# Design review: a nanobody against an ACB domain

The target was an acyl-CoA-binding (ACB) domain-containing protein from Ecdysozoa.

Target sequence: MGSAVEEAFEKSAADVRNLKSRPTDSELLEVYGLYKQATVGDNNEDAPRFLEFKAKSKWSAWKSYEGISKEEAMQKYTEKVQELVKKYGLT

Starting binder, a 114-residue nanobody: DVQLQESGGGLVQAGGSLRLSCAASGSLSNFYFAGWWRQAPGKEREFVARIISLGVTFLADSVKGRFTISIDSAENTLALQMNRLKPEDTAVYYCFAKFDRSYWGQGTQVTVSS

In silico complex, binder last:
Amino acid sequence: MGSAVEEAFEKSAADVRNLKSRPTDSELLEVYGLYKQATVGDNNEDAPRFLEFKAKSKWSAWKSYEGISKEEAMQKYTEKVQELVKKYGLT
Amino acid sequence: DVQLQESGGGLVQAGGSLRLSCAASGSLSNFYFAGWWRQAPGKEREFVARIISLGVTFLADSVKGRFTISIDSAENTLALQMNRLKPEDTAVYYCFAKFDRSYWGQGTQVTVSS
């Protein structure tokens, strides 16, 4: 049984898969990075050798949240997904 | 090598506003995240605000609703708008940016008189 923060996070993870329209690549990277920070913590993986270093890549999006606690990442993730649900609608 | 230079500090009465700026020698669009930390005398440096390269922001609870962090990519500056200042906000404010490593500015004094 998770905390209220964890439960909201899990609901948000389900909601983001059920949006009526696909969010922009930047919006998806924002929430992807938060999801990784919330579930794994800091990105300690080597940069992918075949990717140019860019703020939009999945690896870089995750790295940009370095130092944010898992709980705080869950809270921000929930907030961002709620914004996406408001913007795009939920099926 | 990145260099960060803060400006905009000073003395202000409680309830007033200040806008801090941080100029960077490297493009701020290439950072992972940047932000502001502050240190009052005798205390540890504490988080104030951060913005990641994609634009998501985080604020310390003590400043939510009063401070706003932003990047002006045209001017290549990081800004902190500080409204409704309180004596408790008195500190040296440091600009921070994370690229390949961490970079800190030299700090700017903000003093809020009651």
């Amino acid at each position: 049984m998770g905390s209220a923060v964890e439960e909201a996070f899990e609901k948000s993870a389900a909601d983001v898969r059920n949006l009526k329209s696909r969010p922009t690549d930047s919006e998806l990277l924002e929430v992807y990075g938060l999801y990784k920070q919330a579930t794994v913590g800091d990105n300690n993986e080597d940069a992918p050798r075949f990717l140019e270093f860019k703020a939009k890549s999945k690896w870089s999006a995750w790295k940009s949240y370095e130092g944010i606690s898992k709980e705080e990442a869950m809270q921000k993730y929930t907030e961002k997904v709620q914004e996406l649900v408001k913007k795009y609608g939920l099926t | 090598d990145v260099q960060l230079q803060e400006s905009g500090g000073g003395l202000v009465q409680a309830g007033g506003s200040l806008r801090l700026s941080c100029a960077a020698s490297g493009s701020l669009s290439n950072f992972y995240f940047a932000g502001w930390w502050r240190q009052a005398p005798g205390k540890e440096r504490e988080f104030v605000a951060r913005i990641i390269s994609l634009g998501v922001t985080f604020l310390a609870d003590s400043v939510k609703g009063r401070f706003t962090i932003s990047i002006d990519s045209a001017e290549n500056t990081l800004a902190l708008q500080m409204n409704r200042l309180k004596p408790e906000d008195t500190a040296v404010y440091y600009c921070f940016a994370k690229f390949d490593r961490s970079y800190w500015g030299q700090g700017t004094q903000v003093t809020v008189s009651s």

The site spanned helical target residues S26, L29, E30, L34, W59 to A61, K63 to Y65, E72, K76 and K80, plus the loop from E66 to I68. Numbering is sequential along each chain, without an antibody scheme.

All structures and outcomes here are model predictions, untested by experiment. Each round applied script-chosen swaps to the current lead, initially the starting binder, and was judged against it.

## 1. Position 58

The first swap was F to Y at position 58 in CDR2, whose ring rested against target Y65, I68, E72 and K76. It was predicted to destabilize the complex greatly. No reliable pose emerged, suggesting that this spot accommodates an added hydroxyl poorly.

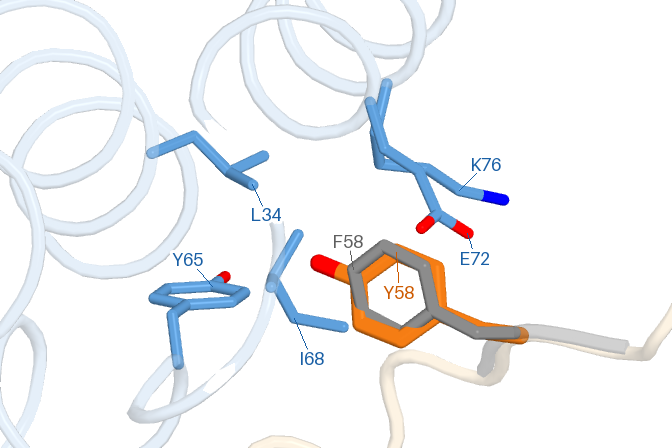
F to Y at position 58, overlaid on the earlier pose near target Y65, I68 and K76, with the old side chain gray, the new orange and target residues blue. In every panel, a dashed line is a polar contact in that particular model; the text follows the consensus of the predictions, so the two can differ.

## 2. Position 54

Next came L to H at position 54, a CDR2 contact with target L29 and E30. The calculation strongly disfavored it and could not place the binder confidently. A polar ring may substitute badly for leucine's nonpolar packing.

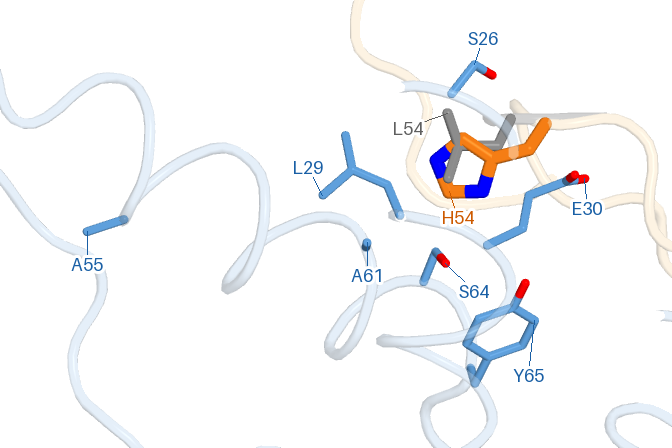
L to H at position 54, near target L29 and E30.

## 3. Positions 32 and 50

This round paired Y to W at position 32 with R to W at position 50. In CDR1, Y32 lay against target W59, S60, K63 and S64; in CDR2, R50 hydrogen-bonded to the target backbone at S64 and E66 and touched I68. The modelled interaction got much weaker, with no dependable pose. Either bulky indole could have been responsible.

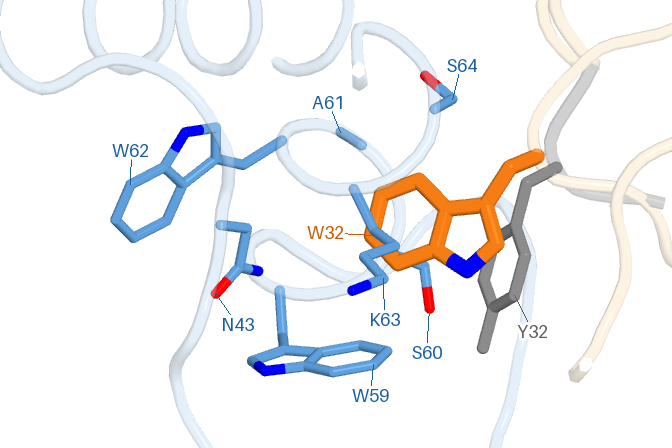
Y to W at position 32, overlaid on the earlier pose near target W59 and K63.

## 4. Position 56

The swap was V to Y at position 56, a CDR2 residue nestled among target E30, Y65, K76 and K80. It was computed to be highly unfavorable. The binder's placement became uncertain, plausibly because tyrosine overfilled the space.

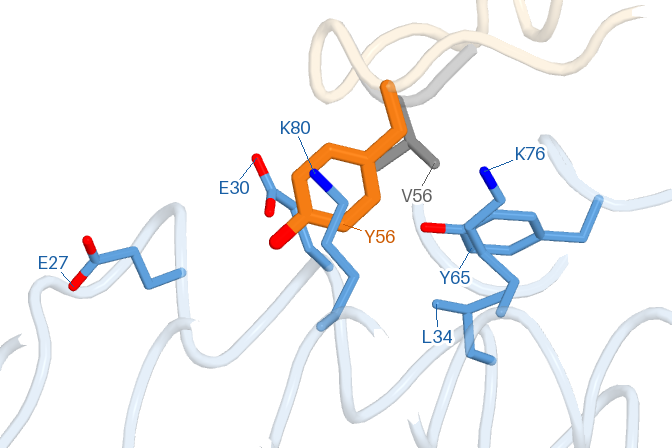
V to Y at position 56, overlaid on the earlier pose near target E30, Y65 and K80.

## 5. Positions 31 and 98

F to I at position 31 accompanied K to R at position 98. F31 in CDR1 had no consistent target contact, and K98 in CDR3 grazed target E66. The pair was predicted to be beneficial and became the current lead.

R98 formed a salt bridge with target E66, despite nearing the like-charged K63, while I31 stayed uninvolved. The bridge offers a plausible explanation, but neither swap was tried alone.

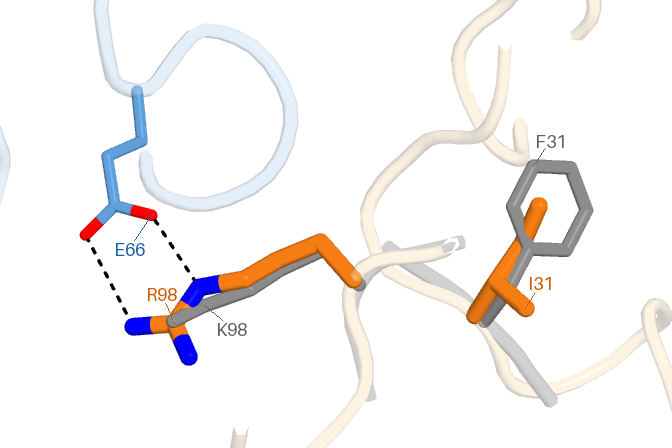
K to R at position 98 and F to I at position 31, with target E66.

## 6. Positions 33, 54 and 58

The swaps were F to H at position 33, L to Y at position 54 and F to R at position 58. F33 in CDR1 brushed target S64 and E66, L54 met L29 and E30, and F58 covered Y65, I68 and K76. The set was predicted to be severely deleterious, leaving no credible pose. Arginine beside target K76 was one suspect.

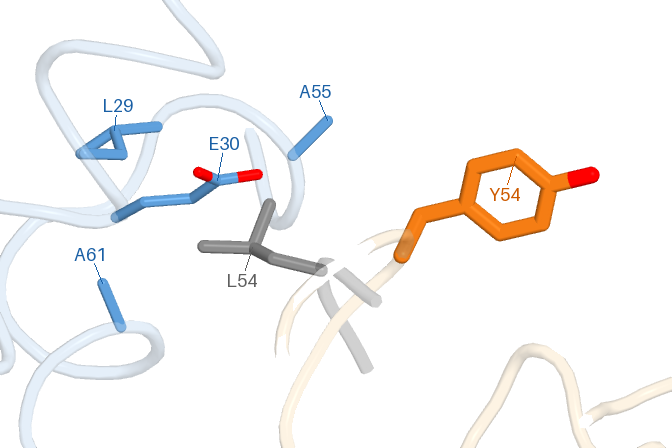
L to Y at position 54, overlaid on the earlier pose near target L29 and E30.

## 7. Position 52

I to T at position 52 changed a CDR2 residue lying against target S64 and Y65. The calculation favored it, and it joined the current lead. T52 kept both partners, so the contacts did not explain the gain; a smaller, more polar group may suit the neighboring serine.

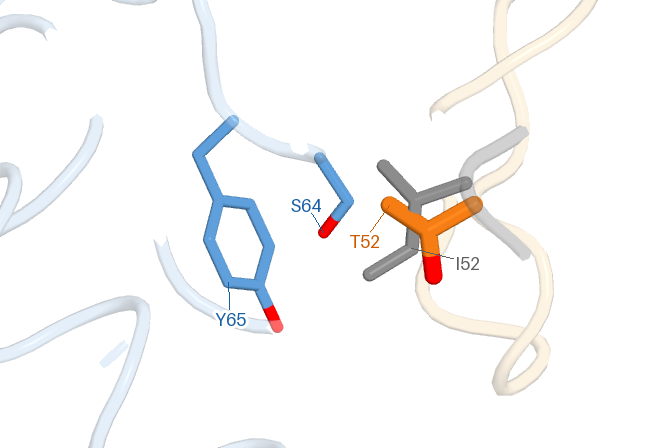
I to T at position 52, with target S64 and Y65.

## 8. Positions 33, 56 and 58

This round combined F to Y at position 33, V to Y at position 56 and F to V at position 58. F33 skimmed target S64 and E66, while V56 and F58 shared Y65 and K76. Much weaker binding was predicted, without a trustworthy pose. Y56, already costly alone, may have been enough.

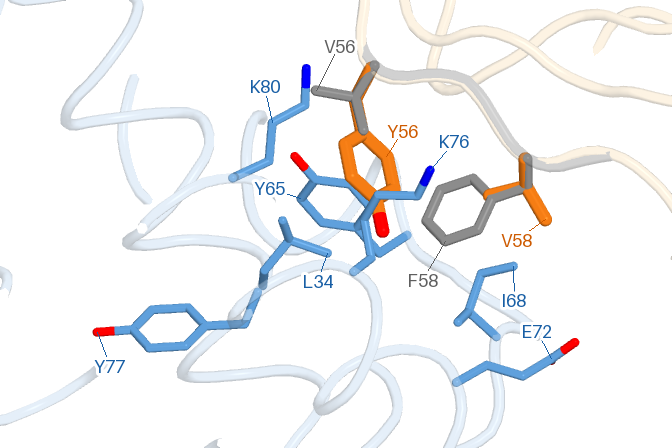
V to Y at position 56 and F to V at position 58, overlaid on the earlier pose near target Y65 and K76.

## 9. Position 33

F to Y at position 33 was tried alone, where the ring only brushed target S64 and E66. It was predicted to be neutral and was not kept. Y33 packed against both and hydrogen-bonded to E66, which binder R98 also pressed against. The new bond may merely have repaid the cost of shedding water.

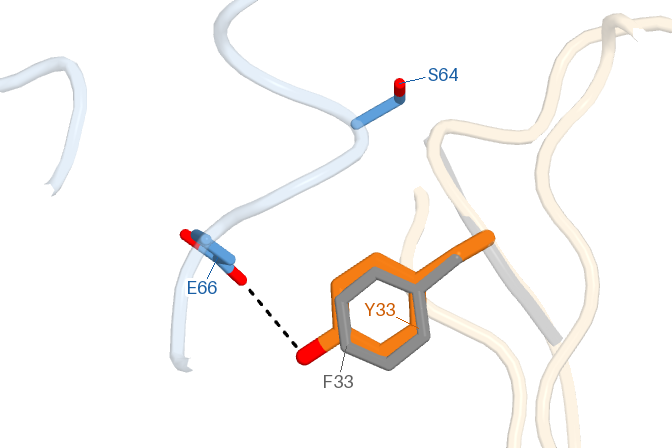
F to Y at position 33, with target S64 and E66.

## 10. Positions 32, 56 and 58

The swaps were Y to L at position 32, V to F at position 56 and F to Y at position 58. Y32 touched target W59, K63 and S64; the other two flanked target Y65 and K76. The modelled interaction weakened sharply.

L32 retained only target W59, F56 shifted to S26 and E30, and Y58 hydrogen-bonded to Y65 but left I68. Binder T57 lost its backbone bond to target K76, and binder K64 approached that like charge. CDR2 appeared to have been unseated.

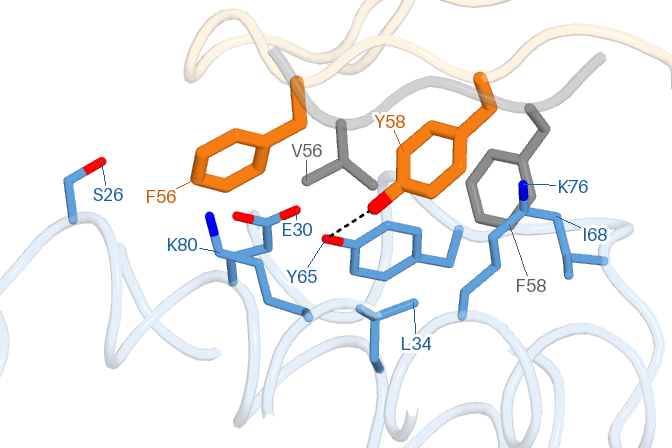
F to Y at position 58 and V to F at position 56, near target S26, E30 and Y65.

## 11. Positions 54, 56 and 58

L to T at position 54, V to L at position 56 and F to L at position 58 altered the CDR2 packing against target L29, E30, Y65, I68, K76 and K80. The result was computed to be very unfavorable, and the pose was unresolved. Nonpolar character at 56 and 58 was apparently not sufficient, though T54 confounded that reading.

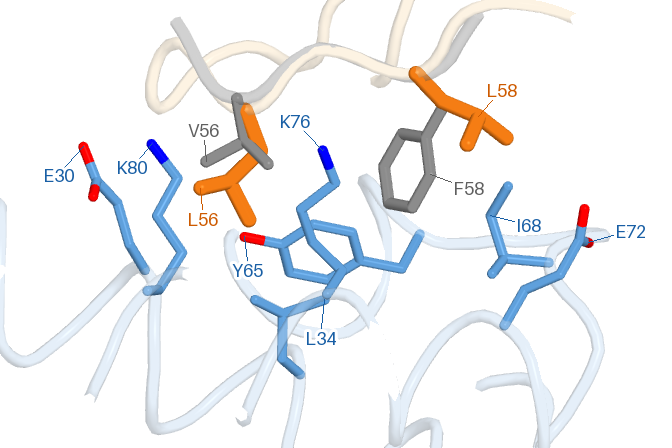
F to L at position 58 and V to L at position 56, overlaid on the earlier pose near target Y65 and K76.

## 12. Positions 33, 50 and 57

F to M at position 33 came with R to K at position 50 and T to K at position 57. F33 grazed target S64 and E66, R50 bonded to their backbone, and T57's backbone bonded to target K76. Major destabilization was predicted, with no convincing pose. Repulsion between binder K57 and target K76 may have contributed.

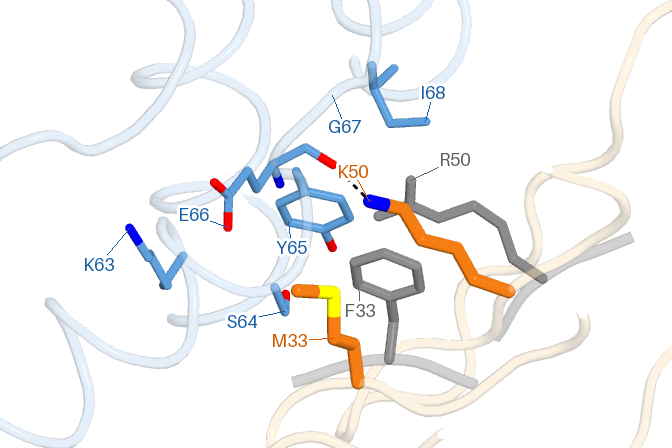
R to K at position 50 and F to M at position 33, near target S64 and E66.

## 13. Positions 54 and 98

L to Y at position 54 and R to L at position 98 replaced the contact with target L29 and E30 and the salt bridge to E66. The calculation heavily disfavored the pair. Y54 kept its partners and added target A61, but L98 scarcely reached E66. Losing the bridge probably mattered, although the swaps were not separated.

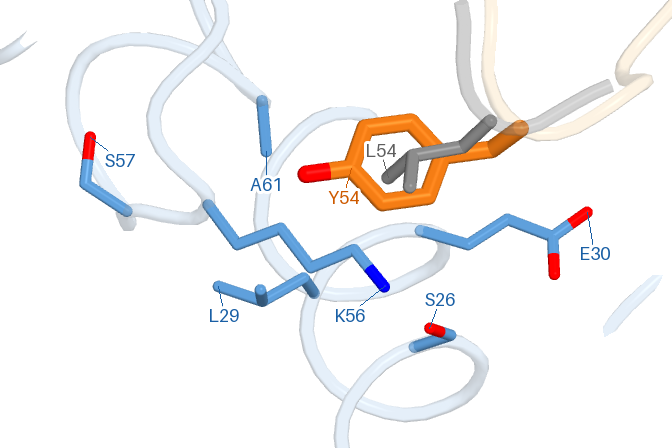
L to Y at position 54, near target L29, E30 and A61.

## 14. Positions 32, 50 and 52

The swaps were Y to F at position 32, R to K at position 50 and T to V at position 52. All three original residues contacted target S64. The modelled interaction got weaker.

F32 traded target S64 for S60, K50 lost the backbone bond to S64 but kept E66, and V52 retained its partners. Each swap reduced hydrogen-bonding capacity, a possible shared cause.

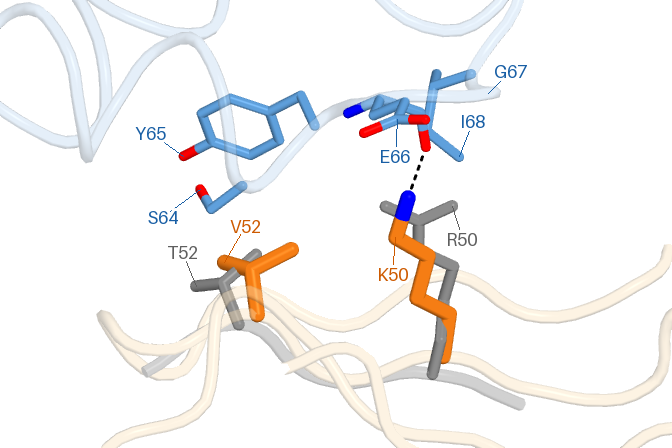
R to K at position 50 and T to V at position 52, near target S64, Y65 and E66.

## 15. Position 58

F to Y at position 58 was repeated on the current lead, where F58 met target Y65, I68 and K76. It was predicted to be strongly deleterious. Y58 hydrogen-bonded to target Y65 but left I68, and binder V56 lost target Y65, K76 and K80. The hydroxyl seemingly gained one bond by disrupting the surrounding packing.

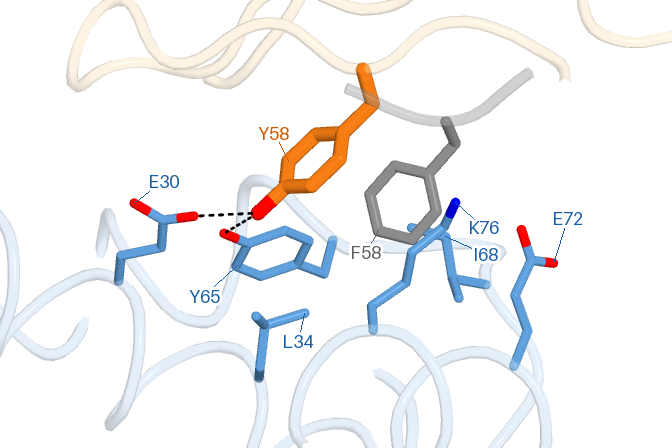
F to Y at position 58, near target Y65, I68 and K76.

## 16. Position 50

R to K at position 50 was tried alone, at the residue bonding to the backbone of target S64 and E66. It was computed to be unfavorable. K50 preserved those bonds and the contact with target I68, leaving the loss unexplained. Arginine's broad guanidinium group may offer better bonding geometry.

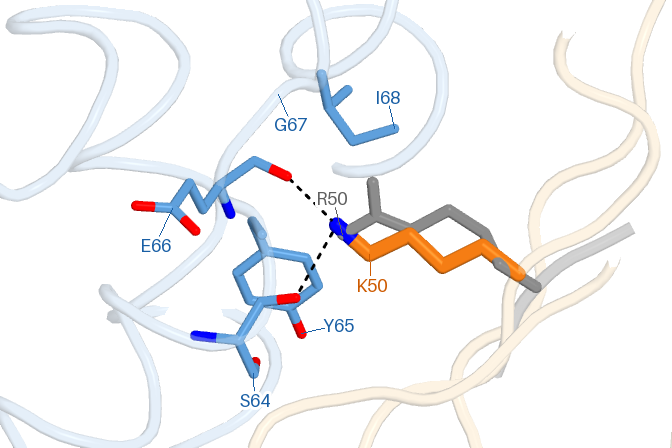
R to K at position 50, near target S64, E66 and I68.

## 17. Positions 57 and 98

T to I at position 57 and R to A at position 98 changed the residues bonded to target K76 and E66, respectively. The pair was predicted to destabilize the complex substantially. I57 kept its backbone bond, whereas A98 had no lasting contact, again implicating the missing salt bridge without isolating it.

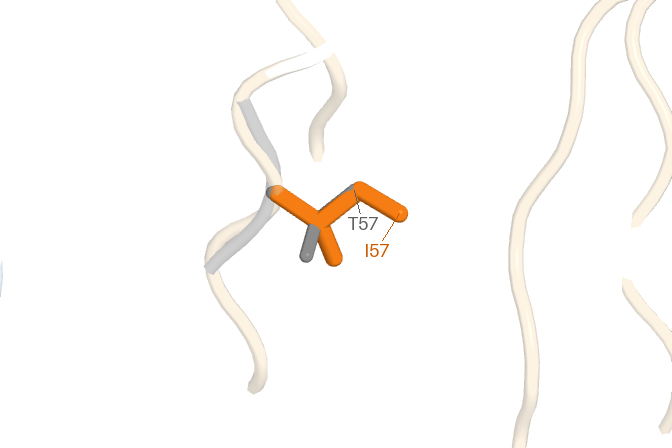
T to I at position 57, with no target residue close enough to draw.

## 18. Positions 33, 53 and 99

F to Y at position 33 was combined with S to G at position 53 and F to Y at position 99. F33 lightly touched target S64 and E66; S53 in CDR2 and F99 in CDR3 made no consistent contact. The modelled interaction got stronger, and all three were kept.

Y33 packed against both target residues and hydrogen-bonded to E66, and binder Y32 regained target S60. G53 and Y99 stayed uninvolved. Since Y33 alone was neutral, indirect effects on loop shape may have helped.

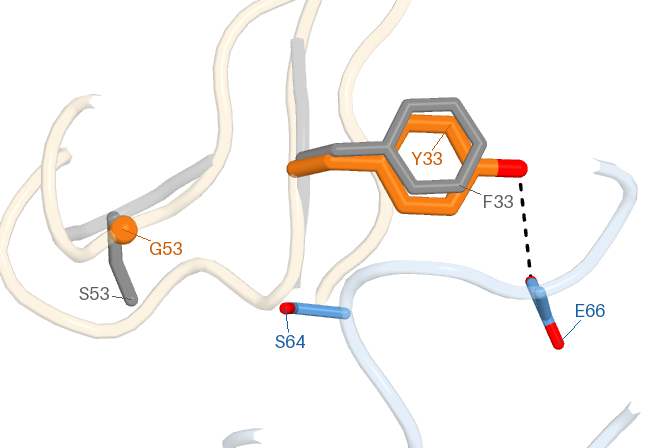
F to Y at position 33 and S to G at position 53, with target S64 and E66.

## What this target wants

The best design came from round 18 and carried I31, Y33, T52, G53, R98 and Y99. It was predicted to bind far better than the start, with a confidently modelled interface.

Final sequence: DVQLQESGGGLVQAGGSLRLSCAASGSLSNIYYAGWWRQAPGKEREFVARITGLGVTFLADSVKGRFTISIDSAENTLALQMNRLKPEDTAVYYCFARYDRSYWGQGTQVTVSS

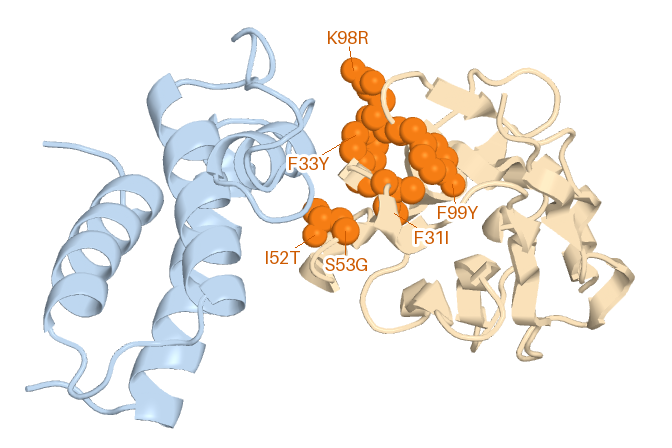
The final complex, with the target pale blue, the binder pale orange and changed side chains as orange spheres.

The predictions favored keeping the binder's CDR2 packing: L54 against target L29 and E30, compact V56 among E30, Y65, K76 and K80, and hydroxyl-free F58 over Y65 and I68. Between them, binder T57 held target K76 through its backbone.

Around target S64 and E66, they favored polar partners: arginine at 50 for the backbone, small threonine at 52 and, on less direct evidence, arginine at 98 for the salt bridge. Binder Y32 covered target W59, S60, K63 and S64, while Y33 accompanied a gain only in combination.

The calculations argued against histidine at 54, aromatic bulk at 56, tyrosine at 58, lysine at 50 and combinations that removed the positive charge at 98. An extra hydrogen bond was not worth disturbing the CDR2 packing.